# Editing a nanobody against zebrafish MyRIP

The target was the RabBD domain of the Rab effector MyRIP from Danio rerio.

Target sequence: KLDLSGLSNNEAEHVLRVVQRDMQLRKKEEERLSEMKQELEEEGSRCLLLSKQQKFNEHCCIRCCSPFTFLLNPKRQCLDCHYNICKSCCSYSQSERGYICAACQKSRHLRTQSLEWFYNN

Starting nanobody, numbered sequentially like the target: EVQLLESGGGEVQPGGSLRLSCAASGSTSSVSVMSWYRQAPGKQREWVSTILSSGGILYAESVKGRFTISRDNAKNTLYLQMSSLRAEDTAVYYCARITRRRSRSPSALLYWGQGTLVTVKP

Co-folded model of the target and the binder:
Amino acid sequence: KLDLSGLSNNEAEHVLRVVQRDMQLRKKEEERLSEMKQELEEEGSRCLLLSKQQKFNEHCCIRCCSPFTFLLNPKRQCLDCHYNICKSCCSYSQSERGYICAACQKSRHLRTQSLEWFYNN
Amino acid sequence: EVQLLESGGGEVQPGGSLRLSCAASGSTSSVSVMSWYRQAPGKQREWVSTILSSGGILYAESVKGRFTISRDNAKNTLYLQMSSLRAEDTAVYYCARITRRRSRSPSALLYWGQGTLVTVKP
Repeated sequence: KLDLSGLSNNEAEHVLRVVQRDMQLRKKEEERLSEMKQELEEEGSRCLLLSKQQKFNEHCCIRCCSPFTFLLNPKRQCLDCHYNICKSCCSYSQSERGYICAACQKSRHLRTQSLEWFYNN
Repeated sequence: EVQLLESGGGEVQPGGSLRLSCAASGSTSSVSVMSWYRQAPGKQREWVSTILSSGGILYAESVKGRFTISRDNAKNTLYLQMSSLRAEDTAVYYCARITRRRSRSPSALLYWGQGTLVTVKP
């Protein structure tokens, strides 16, 4: 709770402006995280539908649905979700020595920001 | 944006045949997957068949040998030829299309049609 007693009118006004800006920044960040969460839910729903198609992920990236080709678009397996993904839908993690798909990178980011992962595991 | 419209549903006796169509309109150039799904009353929507942009075809085991998926790219239309129909094939059939998005998240968008009812009389 904010206590402004003992401050001049100018000092109190400055503190309120700082607090108001902090609240606005927190609200914008919450909106960004909510949008990211919704995008992940949509990705998850599509991924679930595609995963139920027998042999789909053997032939196509689970994320963008592009077909794998031997040299130009080889398949890679995501360390987190274990689905096959194409080169444009993942990036390499040197520390883990493997590929992580864009959706799982986003999921990792959300878990770190919310700290909910620590309390749900 | 893509709009999908199914047609060809109706009532048929066991052993009968139907041909479903799904016409696509709108932005159709980025398609990567075209599929049929179905949903029986009180059940979850289930996958039936898929045709890939490469031409590869996949079938659910329950319809393999009885259903044939095909497409006409010039008409932007997806088909499902159903034969040897059984009572358990009774469902609302939906077409679905997945389009790729360049450098955007999500990397693909899923579109559904409104569904067409197929009833196989007991």

Every structure and effect described here was computed rather than measured.

## Candidate 1: V33→S

The binder's V33, in CDR1, rested against target F56 and C65. When V33→S was introduced, the predicted complex was weaker. Serine found no stable contact, probably because a small polar side chain covered this hydrophobic patch poorly. The starting sequence remained the working design.

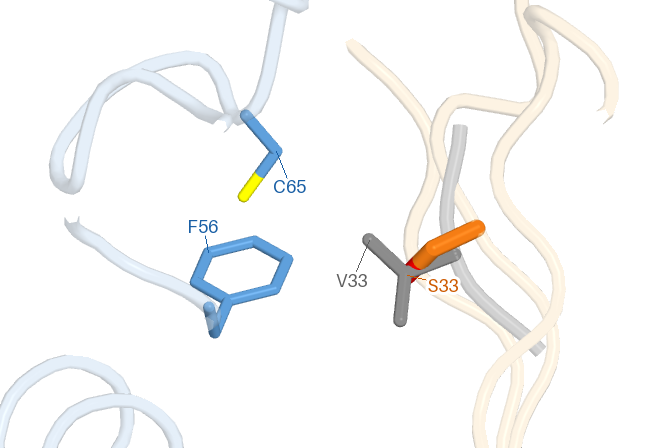
V33→S beside target F56 and C65, with the old side chain gray, the new one orange and target residues blue. Only one of the repeated predictions is pictured each time, with dashes for its possible hydrogen bonds; some don't hold up in repeat predictions, and the text doesn't count them.

## Candidate 2: M34→Q/I98→V/P106→S

In CDR3, I98 lay against target R46, L50 and C65, and P106 against target E43; CDR1's M34 had no steady partner. The modelled edits appeared to impair binding severely, leaving no reliable pose, and were dropped. Shortening residue 98 may have loosened the packing, though no edit was tested alone.

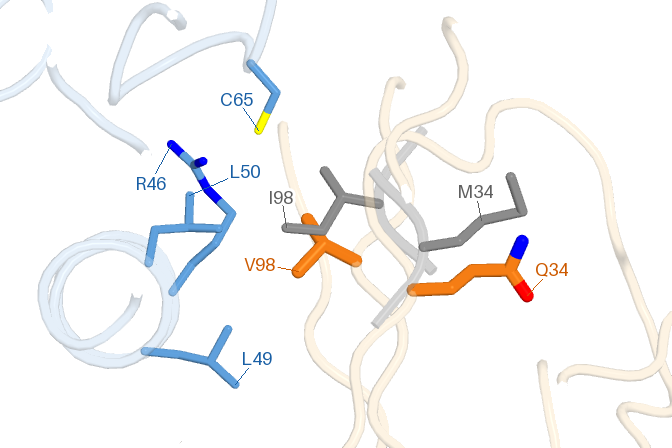
I98→V and M34→Q with target R46, L49, L50 and C65.

## Candidate 3: S29→F/I98→L/S105→P/P106→Y

Besides I98 and P106, this candidate changed S105, which hydrogen-bonded to target K106, and CDR1's S29, which had no lasting contact. Predicted affinity slightly exceeded that of the working design, and all four edits were carried forward.

L98 kept isoleucine's partners and Y106 met target C89, while F29 and P105 made no steady contact. Binder A108 gained a backbone-to-backbone hydrogen bond with target R63, although S107 lost its bond to that residue. Proline restricts the backbone, so it may have helped position CDR3.

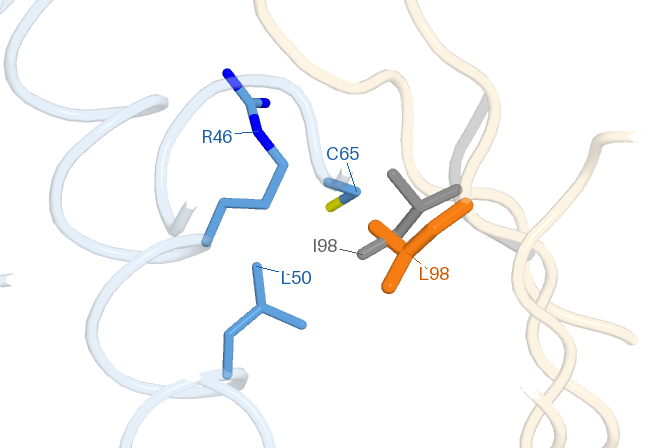
I98→L with target R46, L50 and C65.

## Candidate 4: T28→I/P105→S

Neither T28 in CDR1 nor P105 consistently touched the target. The variant lost much of its predicted affinity and was discarded. No dependable pose emerged, and direct contacts did not explain why. CDR3 may have come to rely on proline, but the starting design managed with serine, and T28→I could also have been responsible.

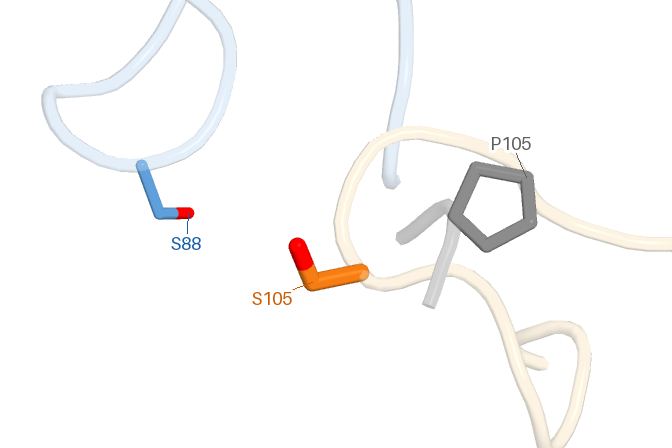
P105→S with target S88, the earlier binder overlaid on the new pose.

## Candidate 5: S54→D/L58→S/Y59→Q/P105→D

In CDR2, S54 touched target P67, L58 covered target K55 and F56, and Y59 grazed target Q54; P105 had no partner. Under these edits, the modelled interaction was strongly disfavoured, so the working design stood. The binder could not be placed with confidence, plausibly through losing leucine's hydrophobic cover, proline's stiffness or both.

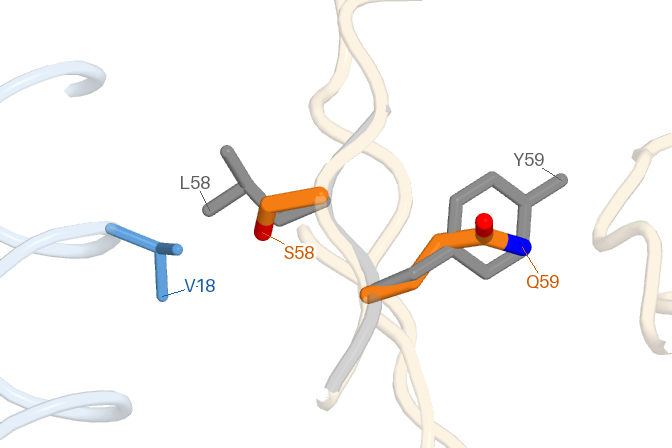
L58→S and Y59→Q with target V18, the earlier binder overlaid on the new pose.

## Candidate 6: V33→W/S54→M/P105→Y/S107→L

V33 now only brushed target F56 and C65, while S107 skimmed target E43, R46, R63 and C64. S54 met target P67, and P105 had no steady contact. With these edits, predicted binding weakened sharply, and none was kept. The pose was uncertain, but all four side chains grew, so crowding was a possible cause.

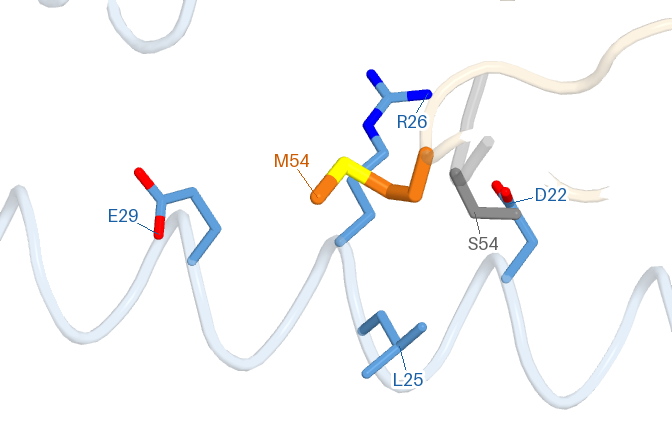
S54→M with target D22, L25, R26 and E29, the earlier binder overlaid on the new pose.

## Candidate 7: P105→W/Y106→D/A108→W/L110→D

Apart from P105, these CDR3 residues all engaged the target: Y106 at C89, L110 at R46 and L49, and A108 through backbone hydrogen bonds to R46 and R63. When the edits were introduced, the computed complex was far weaker, with no trustworthy pose, and they were dropped. Tryptophan may have blocked the backbone's close approach, and aspartate was probably a poor substitute for leucine against target L49.

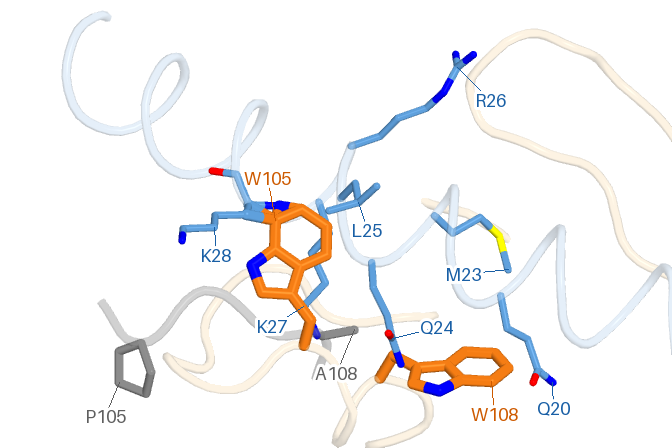
P105→W and A108→W with target Q20 and M23 through K28, the earlier binder overlaid on the new pose.

## Candidate 8: L52→S/Y59→N/S107→L/L110→Y

CDR2's L52 sat against target F56, H59 and C60, and L110 against target R46 and L49; Y59 and S107 made only glancing contacts. In the model, this combination appeared to impair binding greatly, and it was set aside. No convincing pose formed, perhaps partly because serine could not supply leucine's nonpolar surface at position 52.

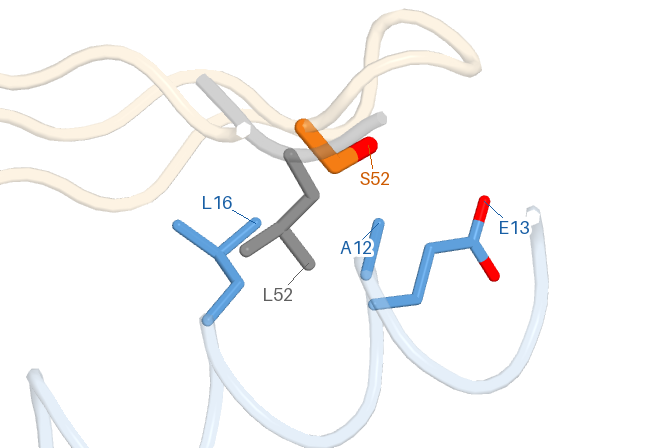
L52→S with target A12, E13 and L16, the earlier binder overlaid on the new pose.

## Candidate 9: L52→M/R100→N/S107→Y

L52 covered target F56, H59 and C60, and S107 was only lightly engaged. CDR3's R100 leaned on target C64 and hydrogen-bonded to target S66. Predicted affinity trailed that of the working design, which was retained.

Y107 formed hydrogen bonds to target E39 and K106, but M52 lost target H59 and the shorter N100 lost target S66. The backbone bond between binder A108 and target R63 also disappeared. These losses apparently outweighed the new contacts.

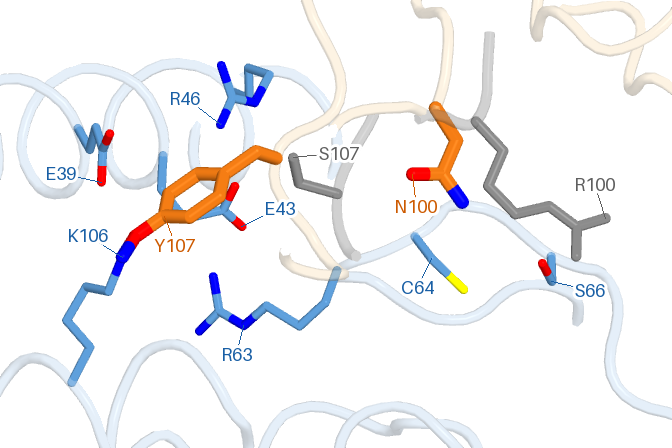
S107→Y and R100→N with target residues including E39, C64, S66 and K106.

## Candidate 10: L52→V/P105→Q

This pair changed L52, on the target's F56, H59 and C60 patch, and the noncontacting P105. The variant lost a great deal of predicted affinity and was not kept. Its placement was unreliable. Valine may have been too short for the patch, although the missing proline was an equally plausible cause.

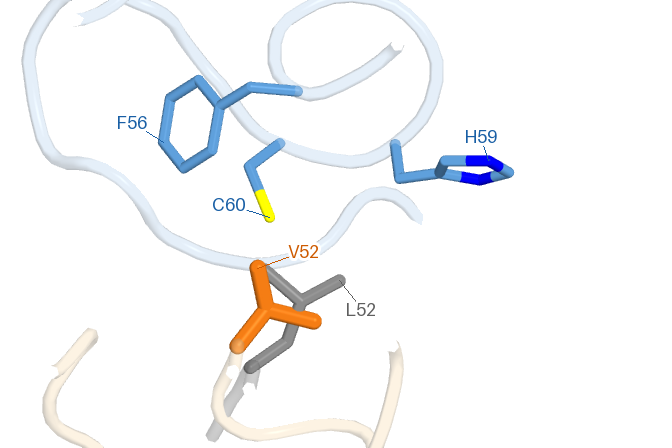
L52→V with target F56, H59 and C60.

## Candidate 11: S35→Q/G56→I/R102→P

CDR1's S35 only just reached target Q53, while G56 in CDR2 and R102 in CDR3 had no stable partners. Under these edits, the predicted interaction was favoured, and this became the working design.

The longer Q35 hydrogen-bonded to target Q53, as did framework W47, and I56 settled against target H59. P102 made no steady contact but may have stiffened CDR3. Any of these could have contributed.

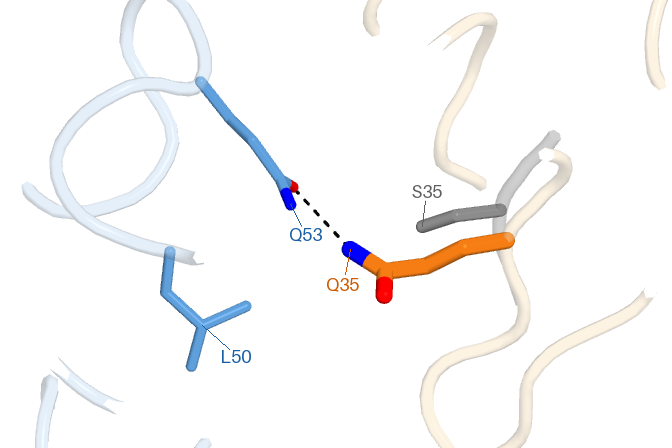
S35→Q with target L50 and Q53.

## Candidate 12: I57→T/R104→P

CDR2's I57 had no regular contact. CDR3's R104 formed a salt bridge with target E39 but also lay near the positively charged target K106. With both edits, predicted binding improved slightly, and they were kept.

Neither new residue engaged the target, and binder Y106 lost contact with target C89 and A102. Relief of charge repulsion or a stiffer loop may have compensated for the lost salt bridge.

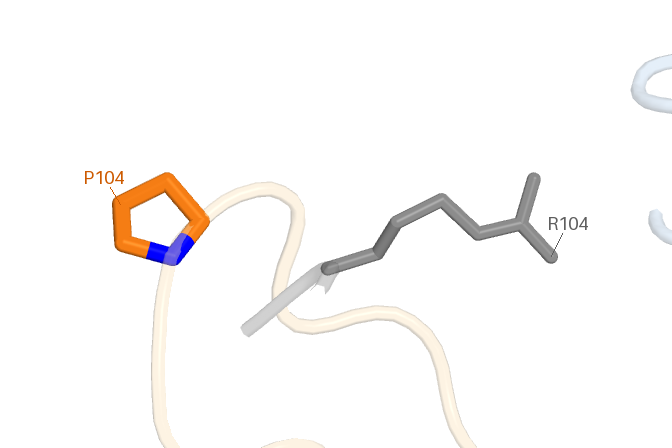
R104→P, the earlier binder overlaid on the new pose, with no target residue close enough to draw.

## Candidate 13: V31→I/Q35→S/T57→L

Q35 hydrogen-bonded to target Q53, whereas CDR1's V31 and CDR2's T57 lacked steady contacts. When these edits were introduced, the predicted complex was about as tight, and the working design stayed unchanged.

I31 and L57 found no partners, and binder positions 35 and 47 both lost their hydrogen bonds to target Q53. Those bonds seemed dispensable, or were offset by new packing of W47 against target Q54 and A108 against target R46.

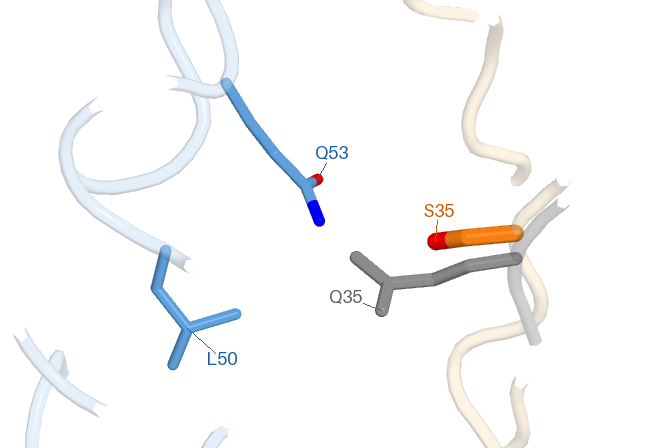
Q35→S with target L50 and Q53.

## Candidate 14: L109→K

L109 in CDR3 had no persistent target contact. The modelled edit appeared to enhance binding slightly and was kept. K109 had no partner either, but binder R100 gained a hydrogen bond to target S88, suggesting an indirect adjustment of the loop.

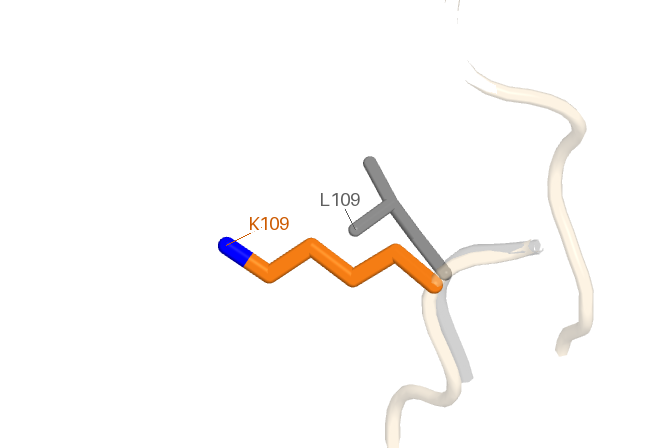
L109→K, with no target residue close enough to draw.

## The final design and what the target favoured

Candidate 14 ranked highest, far above the start in predicted binding, with a moderately confident interface.

Final sequence: EVQLLESGGGEVQPGGSLRLSCAASGSTFSVSVMQWYRQAPGKQREWVSTILSSGITLYAESVKGRFTISRDNAKNTLYLQMSSLRAEDTAVYYCARLTRRPSPPYSAKLYWGQGTLVTVKP

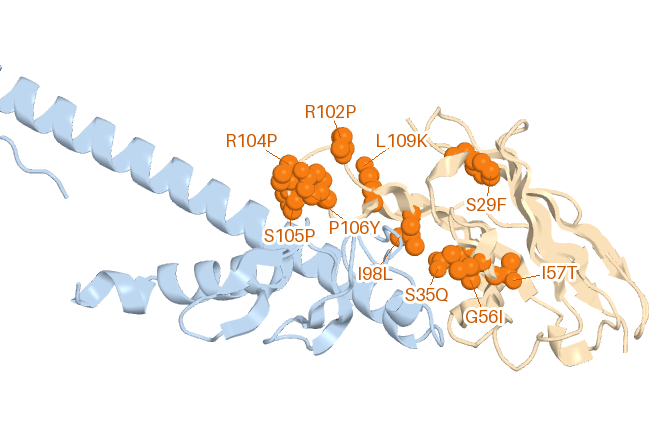
The final complex, with the target pale blue, the binder pale orange and side chains that differ from the start as orange spheres.

The predictions favoured hydrophobic side chains on two patches. Binder L52, I56 and L58 covered the area around target F56 and H59, while L98 and framework Y37 and W112 lined the target helix bearing L49 and L50. Target Q53 took hydrogen bonds from binder Q35, Y37, W47 and T50, although Q35 appeared replaceable.

In CDR3, they favoured a small A108 whose backbone could reach target R46 and R63, and a long, polar R100 for target S66 and S88. Prolines at binder positions 102, 104 and 105 accompanied gains, though none was isolated.

The clearest single edit to avoid was V33→S. The predictions also went against combinations that replaced binder L52 or P105, made L58 or L110 polar, or put bulky side chains at 107 or 108.